# Editing a minibinder against 5-carboxymethyl-2-hydroxymuconate Delta-isomerase

The target was 5-carboxymethyl-2-hydroxymuconate Delta-isomerase from uncultured Pseudoteredinibacter sp.

Target sequence: MPHCIIEHSENLSAEPLIESVFNTVVASGLFSKNGDDVKLRAAKYSGYKVGNSSRGFVHVVLKILSGRSTEQKTELAKIVLGGLQGLAIKNCSFTVEVVDIDTPSYAKLEN

Starting binder sequence: GFREARRLARRLRRGNASAAPELFRALRRLVRRVRRPSARRRFSRRLDIPQEHADAGRLTPAVLALILEFIVEAVERQ

A model of the two together, with the target as the first chain:
Amino acid sequence: MPHCIIEHSENLSAEPLIESVFNTVVASGLFSKNGDDVKLRAAKYSGYKVGNSSRGFVHVVLKILSGRSTEQKTELAKIVLGGLQGLAIKNCSFTVEVVDIDTPSYAKLEN
Amino acid sequence: GFREARRLARRLRRGNASAAPELFRALRRLVRRVRRPSARRRFSRRLDIPQEHADAGRLTPAVLALILEFIVEAVERQ
């Protein structure tokens, strides 16, 4: 059950980013095989600065239930970053972070 | 071994799609060398995908190369 949040500069289209992150989160093997438990969204930013450069950016936050090892979280982040690298977007800063959700206090309702 | 899997991964990244089935078979064999059960299960799940889904882009050549190196690291730590 991951919440995947993509923040990106407005010069980029969200759809390739969403597809890449969805596919690589599923490919990580940590969640459902068909992606049914993946919750993914993108936010576009018109106001941003990437250091002293003219680069755009993509930042992905993967919020997952606590209890995964550092090795698992590191592999997850690298797999997702690898998918983004495969998009061949130029002049862009890519970052991925994994954030634990406190499992005992997490609440969910679907209907 | 790892040398052959790396060669297949490079061929795939250069656009030689015929390397993909060989790479999958090589990766599955290498996973058997991972002794820790939780790591073996994790790698096995990553490789348990219908071939048509792999060909459709769920496991890109870059991602497959990363999976290979994660397996290498897991074996070398043993």

Every structure and binding outcome here is a prediction drawn from a modeled interface, with nothing measured.

## Candidate 1: F43A/R58E

If edited by F43A/R58E, the starting binder was predicted to bind far less strongly, so it was kept unchanged. Phe43, in binder helix 3, had only grazed target Glu75, while the binder's loop residue Arg58 had hydrogen-bonded to target Asn23 and rested against Val26. The candidate had no reliable pose, leaving it unclear whether removing the ring or reversing the charge mattered more.

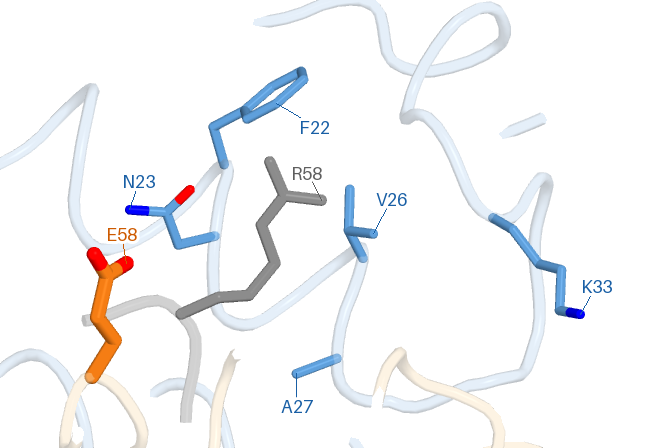
R58E, laid onto the earlier pose, near target Asn23, Val26 and Lys33, with the old side chain gray, the new one orange and target residues blue. Each close-up shows one of several predicted models, with close polar atoms joined by dashes; the discussion ignores those that don't recur across predictions.

## Candidate 2: I49V/H53Q

Here I49V/H53Q was examined. Predicted binding was enhanced, making this the best design so far. Neither helix 3 position had held a steady contact, but in a shifted pose both packed against target Val26 and Ala27, with Val49 also reaching Lys33. Binder Leu59 and Ile67 gained nonpolar contacts, while Arg42 lost its salt bridges to target Glu71 and Glu75. The added packing may have outweighed those ion pairs, though neither edit could be credited alone.

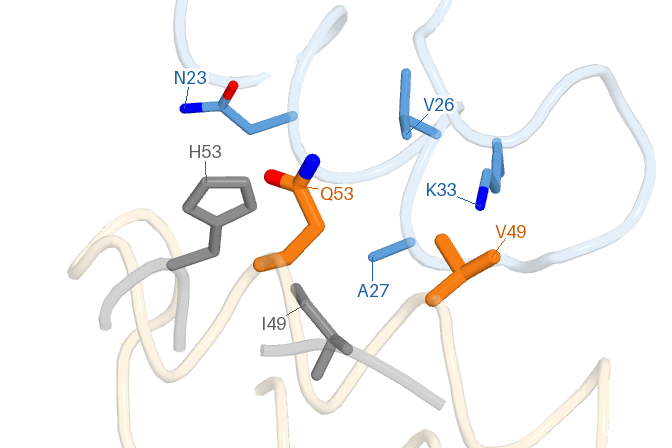
I49V/H53Q beside target Val26, Ala27 and Lys33.

## Candidate 3: P50L

Were the binder to take on P50L, the predicted result would be an improvement in binding, and the edit was carried forward. Like proline, leucine only brushed target Ala27. Nearby, binder Arg46 gained hydrogen bonds to the target backbone at Ala27 and Ser28 but lost its Glu75 salt bridge, and Val49 lost some packing. Proline lacks the backbone NH that helices rely on, so replacing it may have steadied helix 3.

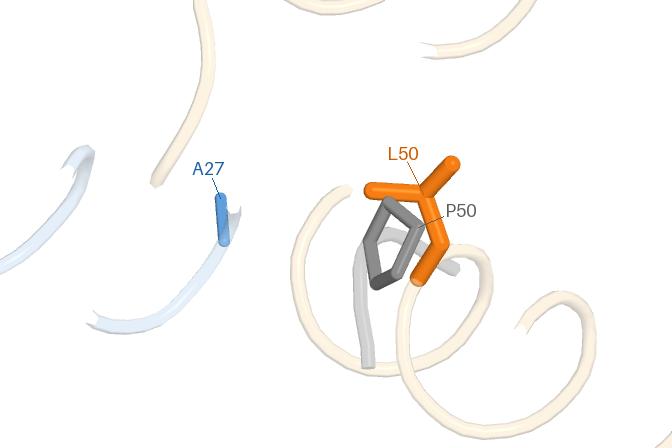
P50L next to target Ala27.

## Candidate 4: R45Y/F70V

With R45Y/F70V, the binder was expected to bind more strongly, and both edits joined the best design so far. Arg45 had by then no steady contact, whereas Tyr45 lay against target Gly29 and hydrogen-bonded to the Phe31 backbone. Glycine leaves the backbone exposed, which can suit a flat ring. In helix 4, the smaller Val70 kept phenylalanine's contacts with target Glu75 and Ile79 but missed Lys78 in this model. Binder Arg46 also regained its salt bridge. Each edit's share remained unknown.

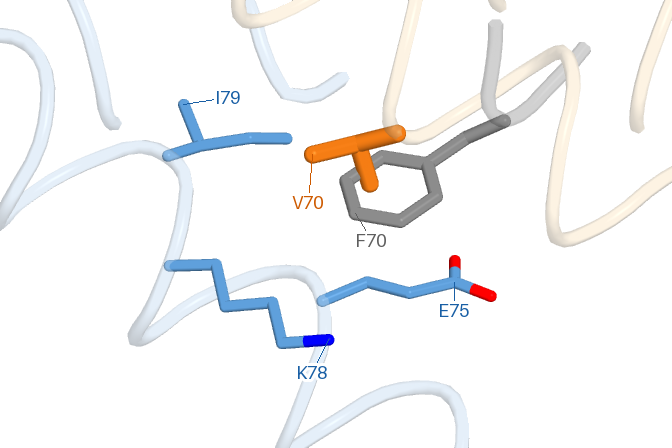
F70V facing target Glu75, Lys78 and Ile79.

## Candidate 5: R42Y

R42Y was examined next. It enhanced computed binding and gave the new best design so far. Arg42, in helix 3, had been making only glancing contact with target Gln72. Tyrosine packed against both Leu30 and Gln72 and hydrogen-bonded to the latter. A ring bearing a hydroxyl plausibly suited this spot, where nonpolar and polar side chains sit together.

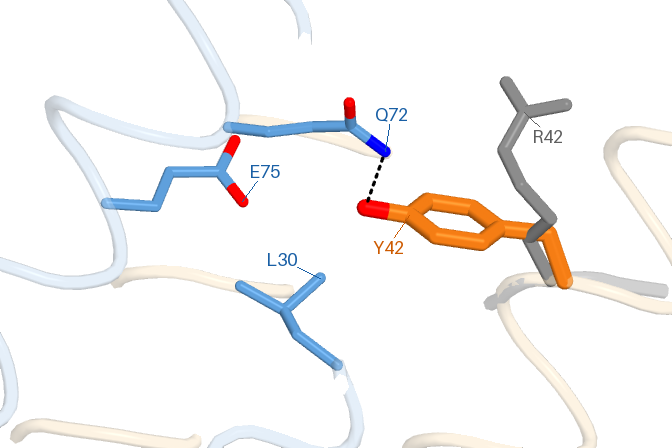
R42Y with target Leu30, Gln72 and Glu75.

## Candidate 6: R46L/L50F

Adopting R46L/L50F would bring a large predicted loss of binding, so the pair was dropped. Binder Arg46 had hydrogen-bonded to the target's Ser28 backbone, packed on Gly29 and Leu30, and formed a salt bridge with Glu75. Leucine can supply neither polar interaction. Phenylalanine also added bulk where Leu50 had skimmed target Ala27. No dependable pose emerged, and either edit could have been responsible.

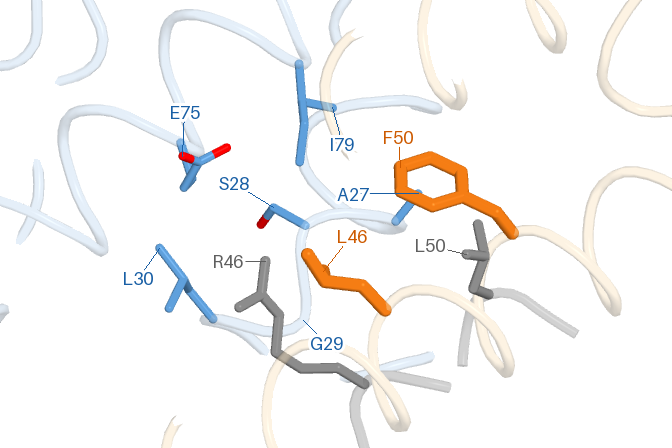
R46L/L50F near target Ala27, Ser28, Gly29, Leu30 and Glu75.

## Candidate 7: V49H

If given V49H, the binder was predicted to bind much less strongly, and valine stayed. Val49 had nestled against target Val26, Gly29 and Lys33. Histidine hydrogen-bonded to the Val26 backbone and touched Ala27 and Lys33, but binder Tyr42 lost its Leu30 packing and Tyr45 its backbone hydrogen bonds. The larger, polar ring probably fitted poorly enough to disturb its neighbors.

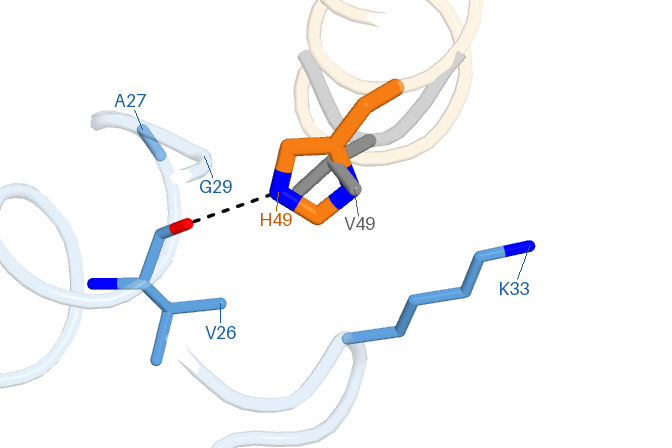
V49H among target Val26, Ala27, Gly29 and Lys33.

## Candidate 8: V70N/A74K

Here V70N/A74K was tested. Modeled binding was sharply diminished, and neither edit was kept. In helix 4, Val70 had packed against target Glu75, Lys78 and Ile79, while Ala74 hardly reached Glu71 and Glu75. Asn70 hydrogen-bonded to Glu75 and Lys74 formed a salt bridge with it, yet position 70 no longer covered Lys78 or Ile79, and both binder tyrosines lost hydrogen bonds. The new polar contacts apparently could not repay those losses.

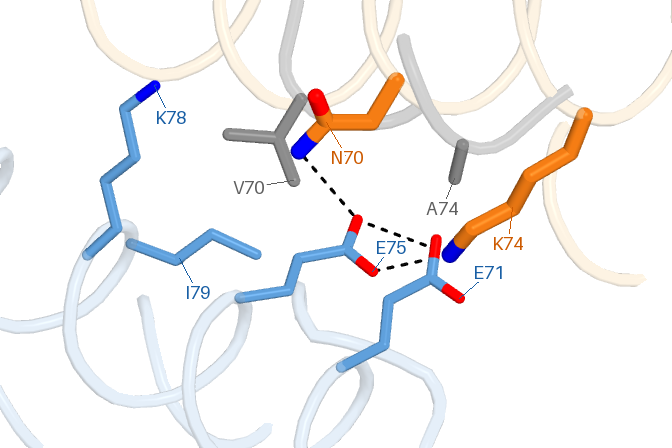
V70N/A74K opposite target Glu71, Glu75, Lys78 and Ile79.

## Candidate 9: Y45K/A74R

Were the binder to carry Y45K/A74R, a steep loss of binding would be expected, so the best design so far stood. Lysine removed the ring that had covered target Gly29 and hydrogen-bonded to the Phe31 and Lys33 backbone. Arginine put a positive charge near target Glu71 and Glu75, seemingly a good match, but the candidate found no convincing pose. The two effects could not be separated.

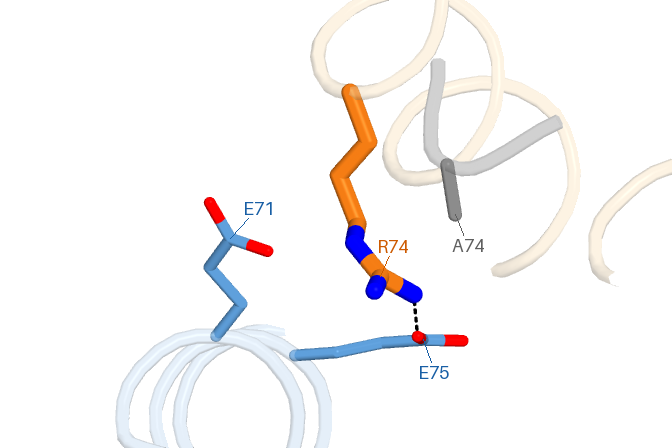
A74R near target Glu71 and Glu75.

## Candidate 10: L59R/I67L

Edited by L59R/I67L, the binder was computed to bind far less strongly, and the pair was discarded. Leu59, in the loop before helix 4, had rested on target Ala27, and Ile67, within that helix, on Ile79. One edit brought charge to a nonpolar contact and the other moved a side-chain branch. Without a trustworthy pose, the cause stayed uncertain.

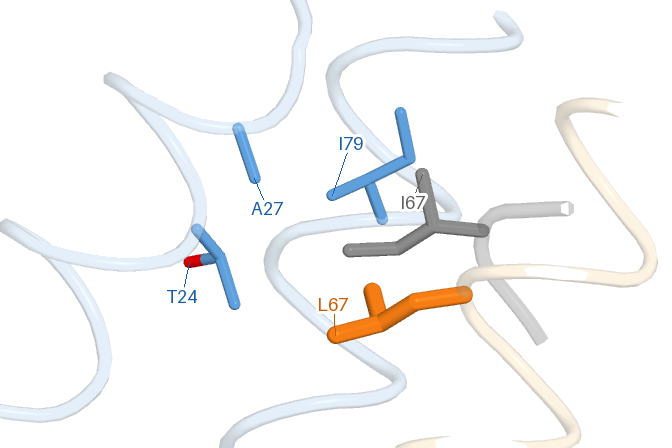
I67L beside target Thr24, Ala27 and Ile79.

## Candidate 11: V49D

This candidate examined V49D. Predicted binding was greatly diminished, and valine was retained. Although target Lys33 offered a possible partner, aspartate made no steady contact, giving up valine's packing on Val26, Gly29 and Lys33. The pose shifted, binder Tyr42 left Leu30, and binder Arg58 came close to the like-charged Lys33. Together with V49H, this suggested that the site preferred a compact, nonpolar side chain.

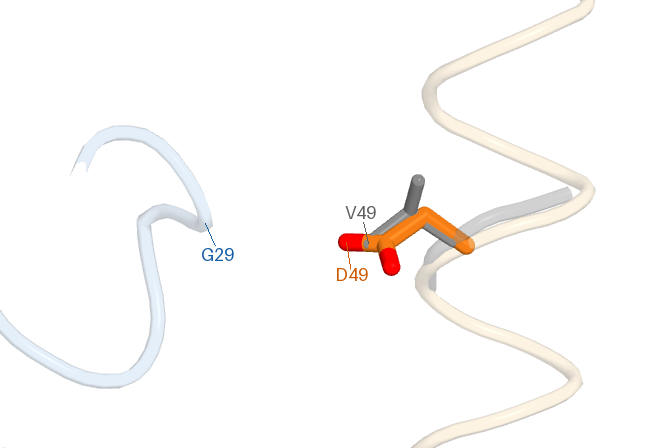
V49D near target Gly29, with the old binder laid onto the new pose.

## Candidate 12: L59Q

Taking on L59Q would result in a large modeled loss of binding, so leucine remained. Glutamine traded packing on target Ala27 for a hydrogen bond to the Asn23 backbone, and binder Arg46 and Val49 lost contact with Gly29. Leu59 therefore seemed to be a hydrophobic anchor, which would also fit the result for L59R/I67L.

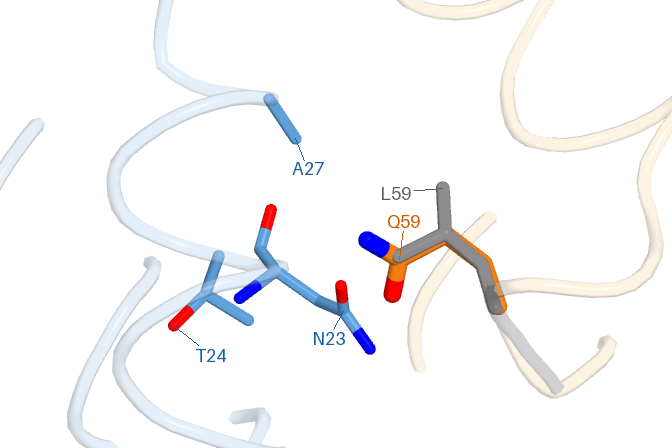
L59Q with target Asn23, Thr24 and Ala27.

## Candidate 13: V63A

If the binder received V63A, it was expected to bind less strongly, and the edit was left out. Val63, in helix 4, had packed against target Gly83, whereas alanine made no lasting contact. Binder Val49 also lost its touch on Val26. Because glycine has no side chain to offer, the binder probably had to supply the bulk here.

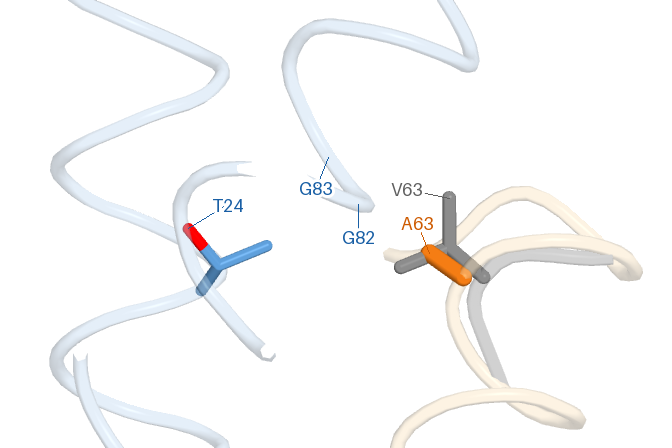
V63A facing target Thr24, Gly82 and Gly83.

## Candidate 14: R58N/A74F

Here R58N/A74F was considered. Computed binding was severely diminished, and the best design so far was unchanged. Binder Arg58 had packed against target Asn23, with a backbone hydrogen bond as well. Asparagine shortened that side chain, while phenylalanine placed a large ring beside target Glu71 and Glu75. Lost packing and crowding were both plausible, but no credible pose was available to distinguish them.

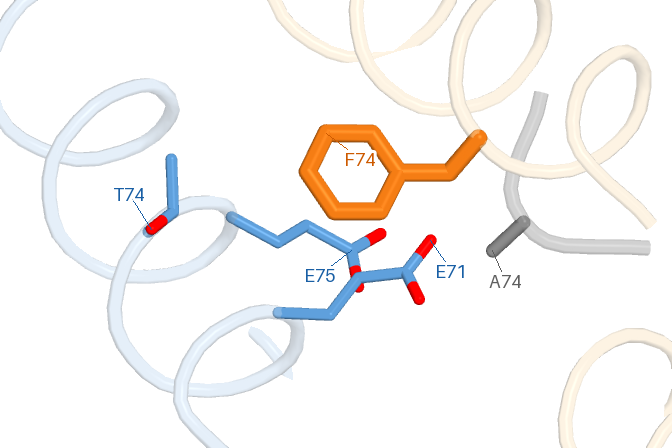
A74F near target Glu71, Thr74 and Glu75.

## Candidate 15: Q53E/E73H

Were the binder to acquire Q53E/E73H, essentially no change in binding would be predicted, and the pair was not adopted. Glu53 packed on target Val26 and Ala27 as glutamine had, suggesting that shape mattered more than charge there. Binder Glu73 had scarcely touched target Lys78, so little was at stake when histidine made no steady contact.

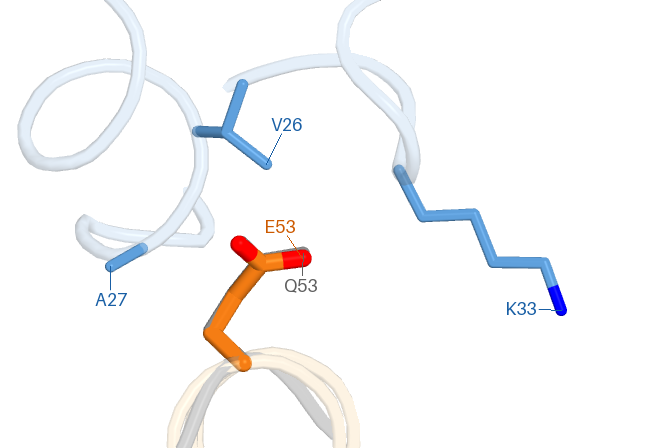
Q53E beside target Val26, Ala27 and Lys33.

## Candidate 16: L50I/L66R

With L50I/L66R, the binder was predicted to bind about as strongly, and the best design so far was retained. Ile50 grazed target Ala27 just as leucine had. In helix 4, Arg66 kept leucine's contact with target Gly82, perhaps through its aliphatic stem, but lost Ile79. Binder Tyr45 also lost its backbone hydrogen bonds, and the contacts did not explain why this cost so little.

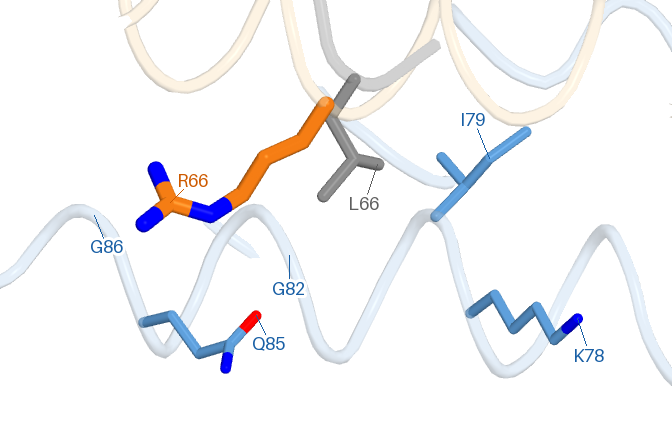
L66R near target Lys78, Ile79 and Gly82.

## What the predictions favor

The best design overall was candidate 5, carrying R42Y/R45Y/I49V/P50L/H53Q/F70V. It had a confidently modeled interface and far better predicted binding than the start.

Final binder sequence: GFREARRLARRLRRGNASAAPELFRALRRLVRRVRRPSARRYFSYRLDVLQEQADAGRLTPAVLALILEVIVEAVERQ

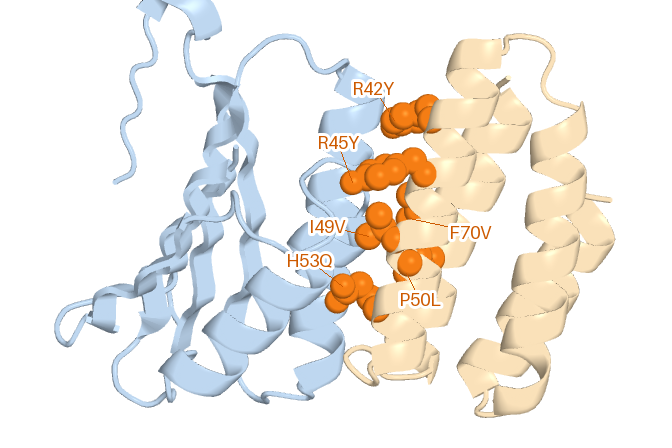
The final complex, with the target pale blue, the binder pale orange and side chains that differ from the start as orange spheres.

Against the target's Asn23 to Lys33 stretch, the predictions favored close packing from binder helix 3 and the following loop: compact, nonpolar Val49, hydrophobic Leu59, and glutamine or glutamate at 53. Tyr42 bridged target Leu30 and Gln72, and leucine or isoleucine at 50 was preferable to proline. Tyr45, Arg46 and Arg58 combined packing with polar contacts, though none was edited alone.

Against the target helix running from Glu71 to Gly83, the best design used nonpolar side chains at binder positions 63, 66, 67 and 70, with Arg77 pairing with target Glu71. Position 63 favored more bulk than alanine, while 66 and 73 appeared tolerant.

The predictions argued against polar or charged residues at binder positions 49 and 59. Every candidate that enlarged Ala74 also fared much worse, although always alongside another edit. Above all, they disfavored giving up snug nonpolar packing for a new hydrogen bond or salt bridge.